The starting design is a nanobody that sits against a mostly helical patch of its target, a DUF1801 domain-containing protein from Serratia.

Target: MVQQVRRIAAACGNGVTESVKYGGIMFAHSQFFCGVFAYRHHVTVEFGHGYRLADSHNQLEGSGQYRRHIKLHSPAEVKSKHLADYIQQAYALTTG

Starting nanobody: EVQLVESGGGLVQAGGSLRLSCVASGIDSDVDSVAWYRQPPGNERDWVATIIDDNIYYADSVKGRFTVSRDNAKNTLYLQMNSLEPEDTATYYCWDFLEDIWGQGTLVTVSS

Predicted complex (target, then binder):
């Protein structure tokens, strides 16, 4: 699951960088747009500005003011939860 | 087992057009999450375009000249390349980035 998230982030466009922080991988294009964190039974993708994402597939979780996340319990959920769309939206916010 | 096969490359003069195909085969294969990359001779692979479901994203160097389209009935992704320039010369690859599967590539040569 983590490797799928890394590949999605890379496929968003040029200039994506990775750094290891907070026990996970943070993705940046001039600024951080999401991170991926592995746990014993799931992987969580975190969006620091998740409130700005269009939740067209109703997959965003979190009730805080800014942050949203998506939990993944299997590799198949990467596609079924439309993770690539959310990550691309987060990347796009960094281009403005 | 998913497989990707590119085709449609060839020799074309500057200003010309080519259409590349990326055909996916195998059980449960699709072309919903695919990127086009190109590798110029002696250089690293460069990102060209990405399709995510129905949304298509392009590198600045190809915007307005290249168009991605999809034919789900044929399980095929197309790259229409117009107004070709010598710097577009490269081997073009499609990449299923969810399954981490690359095609073998198709060579495009643009002569001046």
């Amino acid at each position: 699951m983590v490797q799928q998230v890394r590949r999605i982030a890379a496929a968003c466009g040029n200039g994506v960088t990775e750094s290891v922080k907070y026990g996970g991988i943070m993705f940046a294009h001039s600024q951080f747009f999401c991170g991926v964190f592995a746990y014993r039974h799931h992987v969580t993708v975190e969006f620091g500005h998740g409130y700005r994402l269009a939740d067209s597939h109703n997959q965003l979780e979190g009730s805080g003011q800014y942050r949203r996340h998506i939990k993944l319990h299997s590799p198949a959920e990467v596609k079924s939860k439309h993770l690539a769309d959310y990550i691309q939206q987060a990347y796009a916010l960094t281009t403005g | 087992e998913v497989q990707l096969v590119e085709s449609g490359g060839g020799l074309v003069q500057a200003g010309g057009s080519l259409r590349l195909s990326c055909v996916a085969s195998g059980i449960d294969s699709d072309v919903d999450s695919v990127a086009w990359y190109r590798q110029p001779p002696g250089n690293e692979r460069d990102w060209v375009a990405t399709i995510i479901d129905d949304n298509i994203y392009y590198a600045d160097s190809v915007k307005g000249r290249f168009t991605v389209s999809r034919d789900n009935a044929k399980n095929t992704l197309y790259l229409q390349m117009n107004s070709l320039e010598p710097e577009d010369t490269a081997t073009y690859y499609c990449w299923d980035f969810l399954e981490d599967i690359w095609g073998q590539g198709t060579l495009v040569t643009v002569s001046s």

Residues are numbered sequentially along each chain, not by an antibody scheme. In CDR3, Trp95, Phe97, Leu98 and Asp100 gather around target Arg7 and its helix. CDR1 forms salt bridges to target Lys79, CDR2 reaches target Ala11 and the stretch from His82 to Gln88, and framework Trp47 rests on target Gly13 and Asn14. All structures are predicted, and every effect comes from comparing modelled interfaces, not from measurement.

The nanobody's Asp53 hydrogen-bonds to target His82, and its Asp100 lies against target Arg7. What does the first step, D53E/D100E, do?

Predicted binding is far weaker, and the nanobody has no reliable placement. Both charges are kept, so the extra length at one or both sites may be the problem.

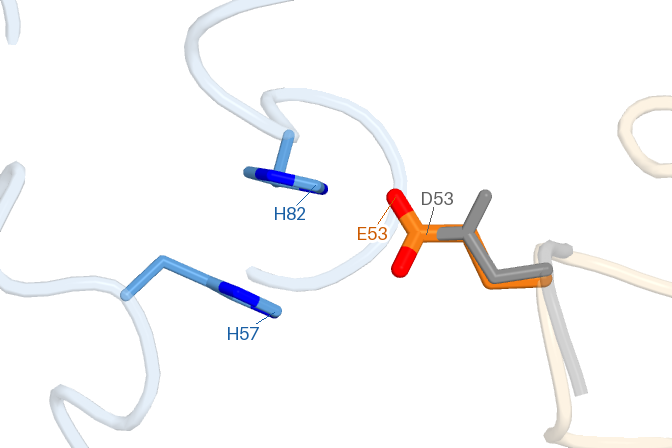
D53E near target His57 and His82, with the old side chain gray, the new one orange and target residues blue. The close-ups each come from a single predicted structure, whose polar contacts are dashed; the text follows the consensus of the predictions, so the two can differ.

What about D32P/D53G/D100E, which changes the same two aspartates and also Asp32, a salt-bridge partner of target Lys79?

This is computed to be highly unfavorable, with no trustworthy pose. Proline restricts a backbone and glycine loosens it, so altered loop shapes could add to any cost of changing the contacts.

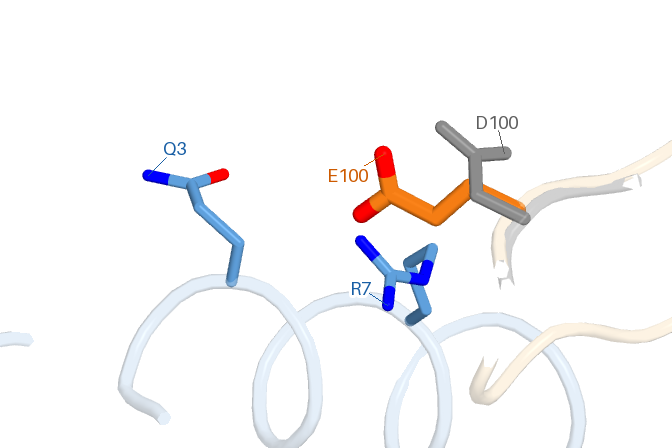
D100E, overlaid on the earlier pose, with target Gln3 and Arg7.

How does D53K/D100T fare, placing lysine where aspartate meets target His82 and threonine where aspartate meets target Arg7?

It is predicted to bind much worse. Its contacts are uncertain, but losing a negative charge beside the arginine plausibly costs some attraction.

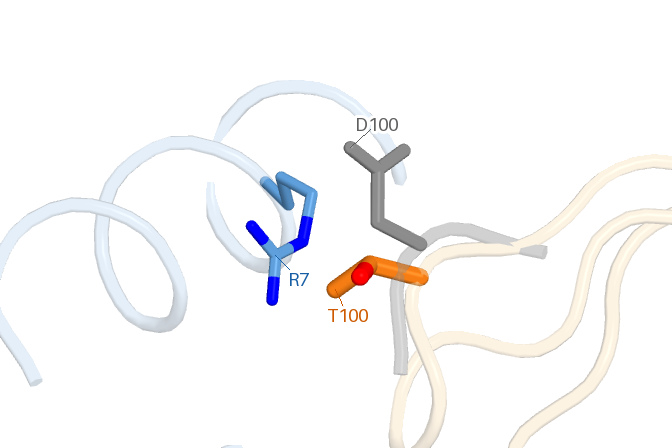
D100T, overlaid on the earlier pose, with target Arg7.

The nanobody's Tyr57 rests on target Gln88, while its Phe97 covers target Ile8 and Ala11 and makes a backbone hydrogen bond to Arg7. What follows from Y57R/F97T/D100V, which also replaces the aspartate beside that arginine?

Predicted binding is far weaker, and no clear complex emerges. Giving up two aromatic rings probably removes useful packing, though the three effects cannot be separated.

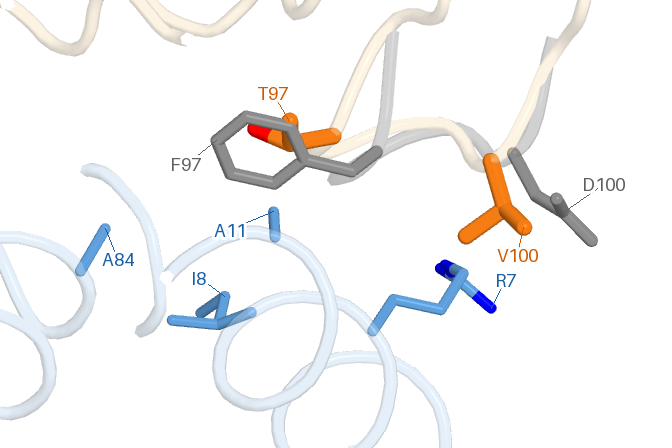
F97T/D100V, overlaid on the earlier pose, with target Arg7, Ile8, Ala11 and Ala84.

In CDR3, Trp95 leans on target Arg7, and Leu98 bonds to that arginine through its backbone while touching target Ile8 and Lys79. What does W95E/L98R do?

The pair is computed to be very unfavorable, leaving the pose unresolved. Glutamate could attract the arginine but lacks tryptophan's broad face, and the new Arg98 would likely be repelled by the target's nearby positive charges.

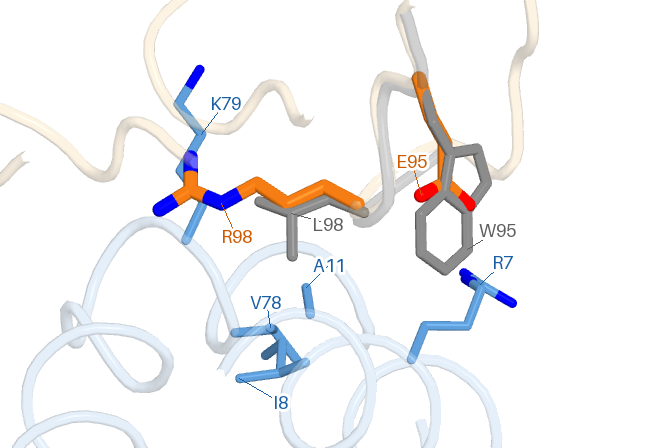
W95E/L98R, overlaid on the earlier pose, with target Arg7, Ile8, Ala11, Val78 and Lys79.

F97M/L98I/E99R changes both residues that cover target Ile8, plus Glu99, which only grazes target Arg7. How does it compare?

It is predicted to bind far worse, with no dependable contacts to inspect. The missing ring or the charge reversal near the target's arginine could be responsible.

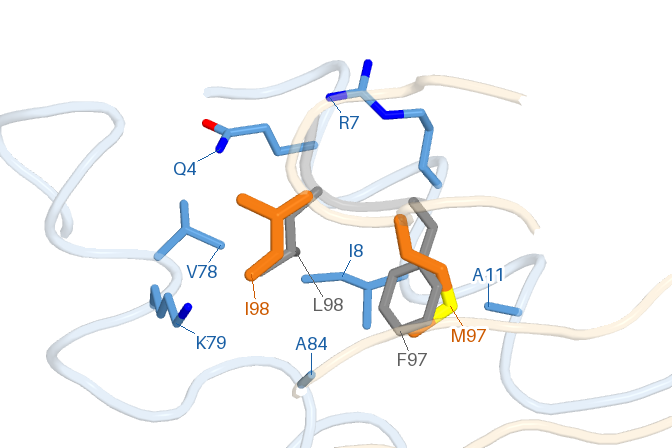
F97M/L98I, overlaid on the earlier pose, with target Arg7, Ile8, Ala11 and Lys79.

The nanobody's Asp30 forms a salt bridge with target Lys79. What happens when D30Q/D100W replaces both it and the aspartate against target Arg7?

Predicted binding is much weaker and the placement is unclear. Two acids facing basic residues disappear together, which suggests a loss of charge complementarity.

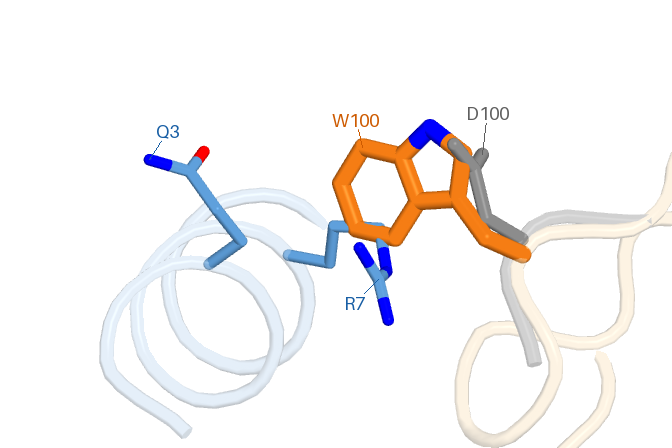
D100W, overlaid on the earlier pose, with target Gln3 and Arg7.

In CDR2, Thr50 touches target Ala11 and hydrogen-bonds to its backbone. What comes of T50P/Y57L/F97I, which also exchanges the rings on target Gln88 and Ile8?

This step is computed to be strongly unfavorable and yields no settled pose. Proline cannot donate threonine's hydrogen bond and may distort the strand, while branched side chains may substitute poorly for flat rings.

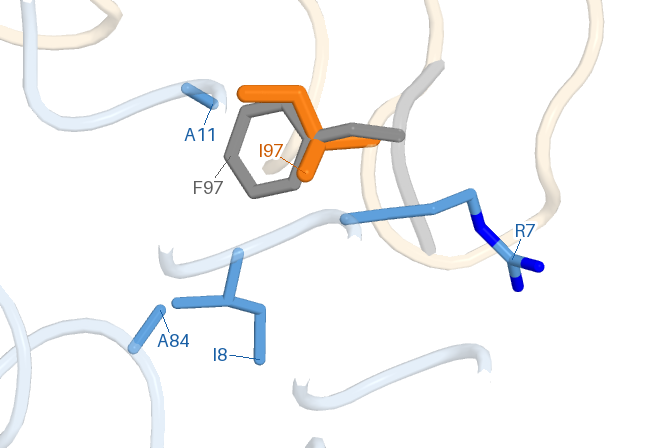
F97I, overlaid on the earlier pose, with target Arg7, Ile8, Ala11 and Ala84.

And D30Q/L98W, which neutralizes a salt-bridge partner of target Lys79 and enlarges the leucine lying on target Ile8 and Lys79?

The variant is predicted to bind much worse and cannot be placed with confidence. Tryptophan may be too large for this site, and the lost charge may also matter.

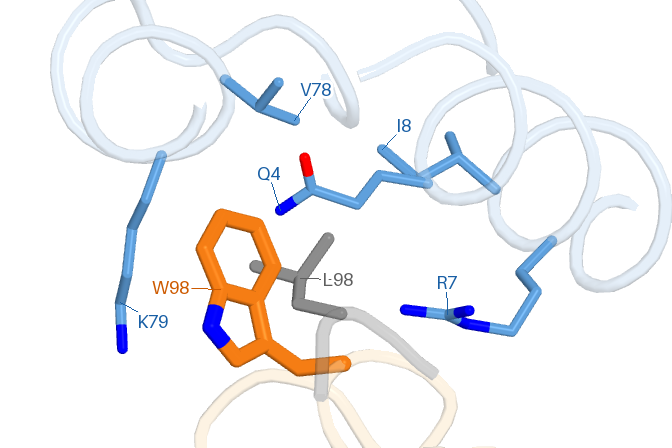
L98W among target Gln4, Arg7, Ile8, Val78 and Lys79.

Y57L/D100R replaces the tyrosine on target Gln88 and the aspartate on target Arg7. Which way does the prediction move?

Predicted binding is far weaker. With no reliable structure, repulsion between two arginines is a reasonable guess, as is the loss of the tyrosine's surface.

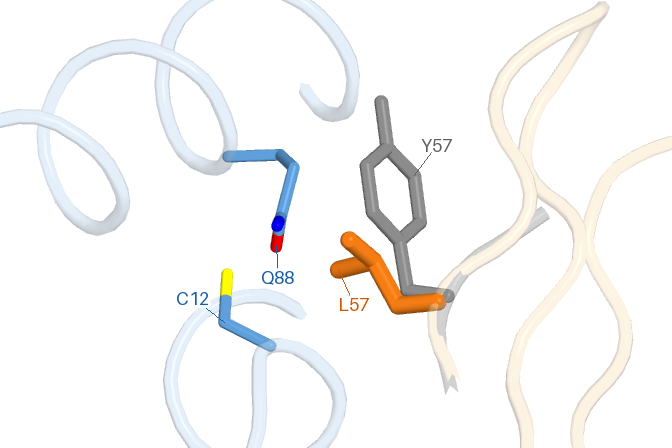
Y57L, overlaid on the earlier pose, with target Cys12 and Gln88.

The nanobody's Asp28 has no lasting contact, whereas its Phe97 meets target Arg7, Ile8 and Ala11. What is the effect of D28K/F97M?

It is computed to be very unfavorable, and the pose is uncertain. Flexible methionine may fill the ring's place poorly, although a charge reversal in CDR1 could also act at a distance.

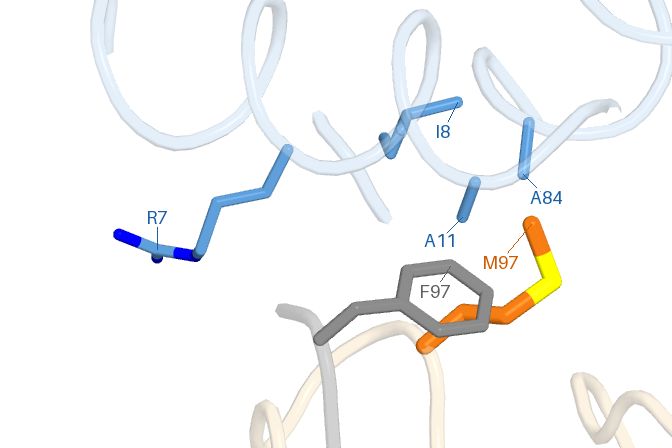
F97M beside target Arg7, Ile8, Ala11 and Ala84.

The nanobody's Ile56 makes no regular contact, and its Leu98 meets target Arg7, Ile8 and Lys79. How does I56V/L98I fare?

It is predicted to bind better and replaces the start as the best design so far. Ile98 keeps the backbone hydrogen bond and the same packing partners, and Val56 stays off the target. Elsewhere, Phe97 gains packing against target Arg7, while Asp32 loses its salt bridge to target Lys79. A subtly better CDR3 fit may explain the gain, but neither mutation is tested alone.

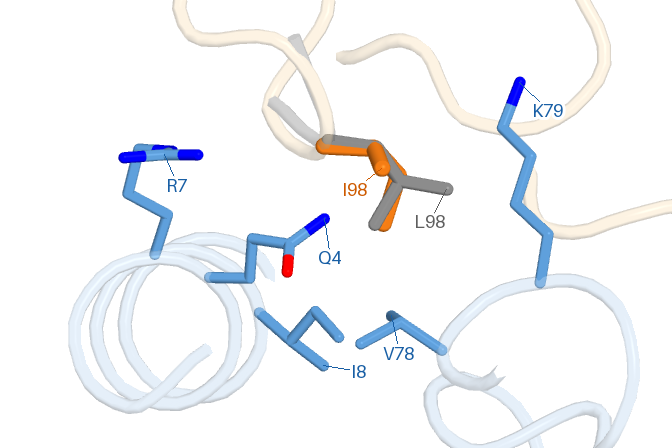
L98I among target Gln4, Arg7, Ile8, Val78 and Lys79.

In this design, Ile52 lies on target Ala84 and Gln88, and Asp100 still adjoins target Arg7. What does adding I52H/D100Y do?

Predicted binding is much weaker, with no convincing pose. Polar histidine may suit the helix surface less than an aliphatic side chain does, and the acid beside the arginine is again removed.

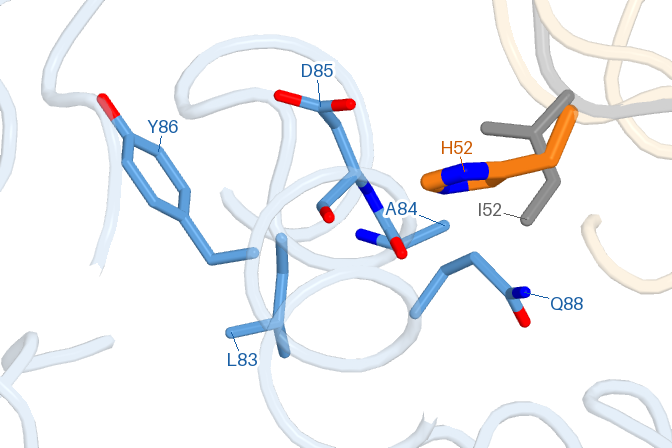
I52H, overlaid on the earlier pose, with target Ala84, Asp85 and Gln88.

What if Y57T/F97E instead replaces the tyrosine on target Gln88 and the phenylalanine on target Arg7, Ile8 and Ala11?

The variant is predicted to bind far worse, and its contacts cannot be established. Burying a carboxylate against isoleucine and alanine is probably costly, even with an arginine nearby.

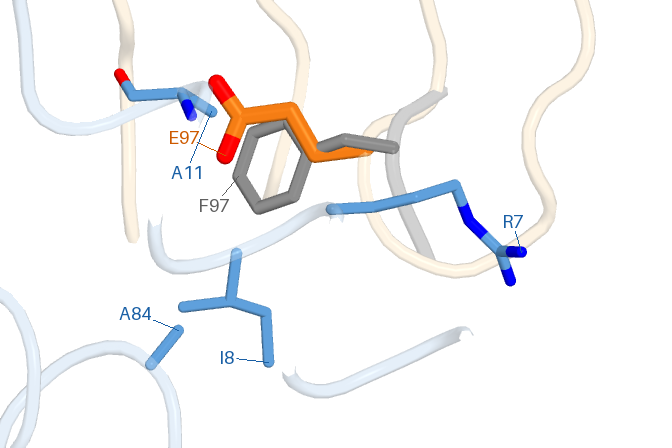
F97E, overlaid on the earlier pose, with target Arg7, Ile8, Ala11 and Ala84.

I52V/Y57S shortens two CDR2 side chains that between them cover target Ala84 and Gln88. What is the result?

The step is computed to be unfavorable, though less severely than the previous one. Val52 touches target Ala84, Asp85 and Gln88, but Ser57 only brushes target Cys12 and Gln88. Since valine preserves the packing, the missing tyrosine ring is the likelier cause.

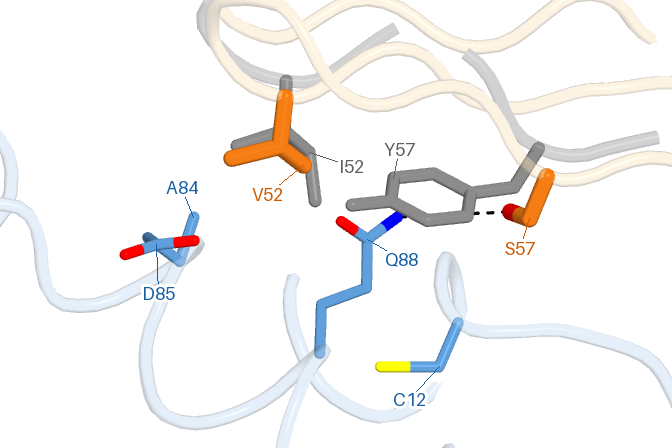
I52V/Y57S facing target Cys12, Ala84, Asp85 and Gln88.

Neither Val31 nor Ser33 in CDR1 contacts the target consistently. What does V31T/S33Y do?

Predicted binding is stronger, and both mutations join the best design so far. Thr31 remains out of steady contact, while Tyr33 now lies against target Lys79 and Ala84. The ring probably spans a gap that serine cannot, and it suits lysine's hydrocarbon stem and alanine's methyl group, though Thr31 could contribute indirectly.

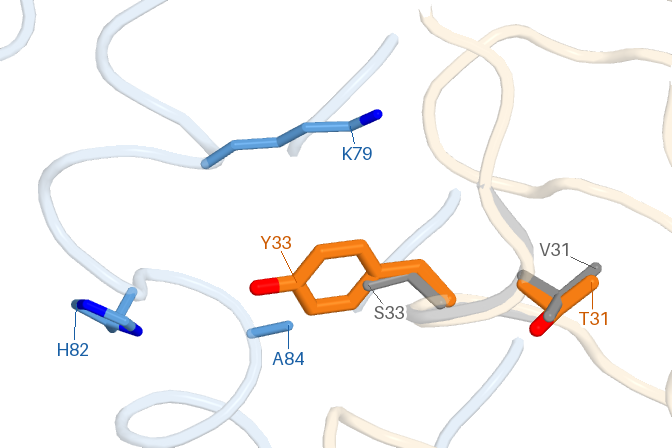
V31T/S33Y near target Lys79, His82 and Ala84.

How about Y33K/I98F, which replaces that tyrosine on target Lys79 and Ala84, along with the isoleucine on target Ile8 and Lys79?

It is predicted to bind much worse and has no well-defined pose. The new lysine would face a like charge, and phenylalanine may crowd position 98, as suspected for tryptophan.

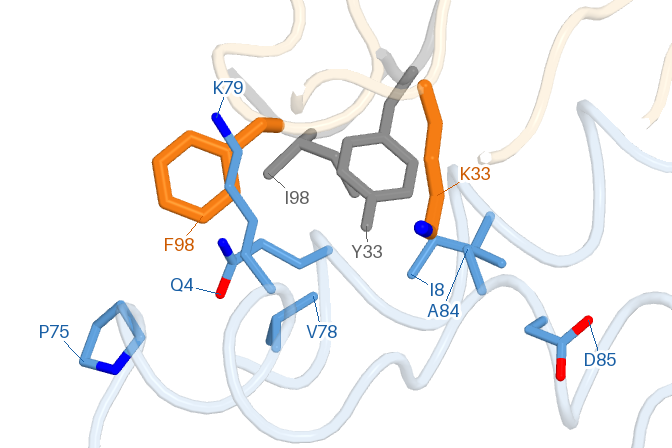
Y33K/I98F, overlaid on the earlier pose, with target Ile8, Val78, Lys79 and Ala84.

The nanobody's Ser29 and Val34 lack stable contacts, and its Asp53 by now only skims target His82. What follows from S29A/V34I/D53E?

The combination is computed to be favorable and is kept. Ala29 and Ile34 gain no steady contacts, but Glu53 hydrogen-bonds to target His82 and rests against it, plausibly because of its longer reach. D53E also appears in the first step, so suspicion for that loss shifts toward D100E, although the surrounding design differs.

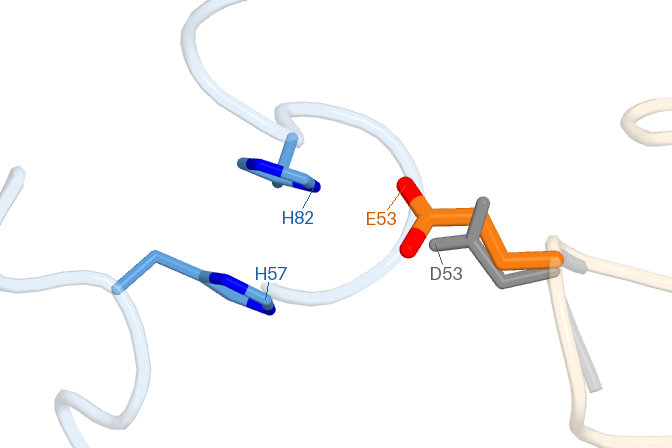
D53E beside target His57 and His82.

The best design overall carries S29A/V31T/S33Y/V34I/D53E/I56V/L98I. It has a confidently modelled interface and is predicted to bind far better than the start.

Final nanobody: EVQLVESGGGLVQAGGSLRLSCVASGIDADTDYIAWYRQPPGNERDWVATIIEDNVYYADSVKGRFTVSRDNAKNTLYLQMNSLEPEDTATYYCWDFIEDIWGQGTLVTVSS

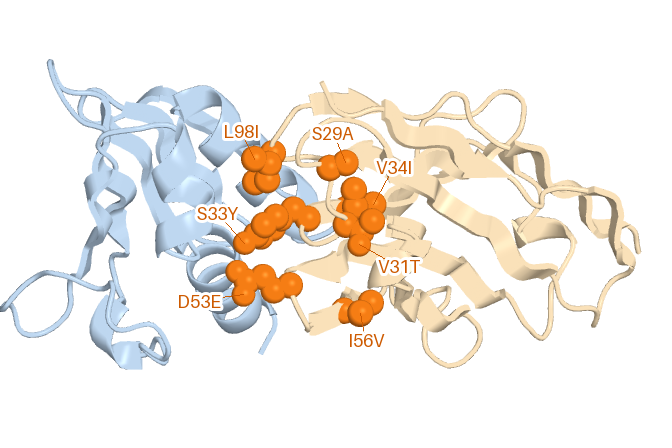
The final complex, with the target pale blue, the nanobody pale orange and side chains that differ from the start as orange spheres.

Against this target, the predictions favor a hydrophobic CDR3 over target Arg7, Ile8 and Ala11. That means tryptophan at 95, phenylalanine at 97 and a branched aliphatic residue such as isoleucine at 98, with the backbones of the last two bonding to the arginine. Around this core they favor acids: Asp30 for target Lys79, Glu53 for target His82 and Asp100 beside target Arg7. The nanobody's Tyr33, Ile52 and Tyr57 extend the packing across target Lys79, Ala84 and Gln88, while its Thr50 and Trp47 hold the region from target Ala11 to Asn14.

The predictions disfavor positive charges facing target Arg7 or Lys79, aromatic bulk at nanobody position 98, loss of the rings at 57, 95 or 97, and replacement of Asp100, even by glutamate. Because every step combines mutations, these preferences are inferred from patterns across the variants.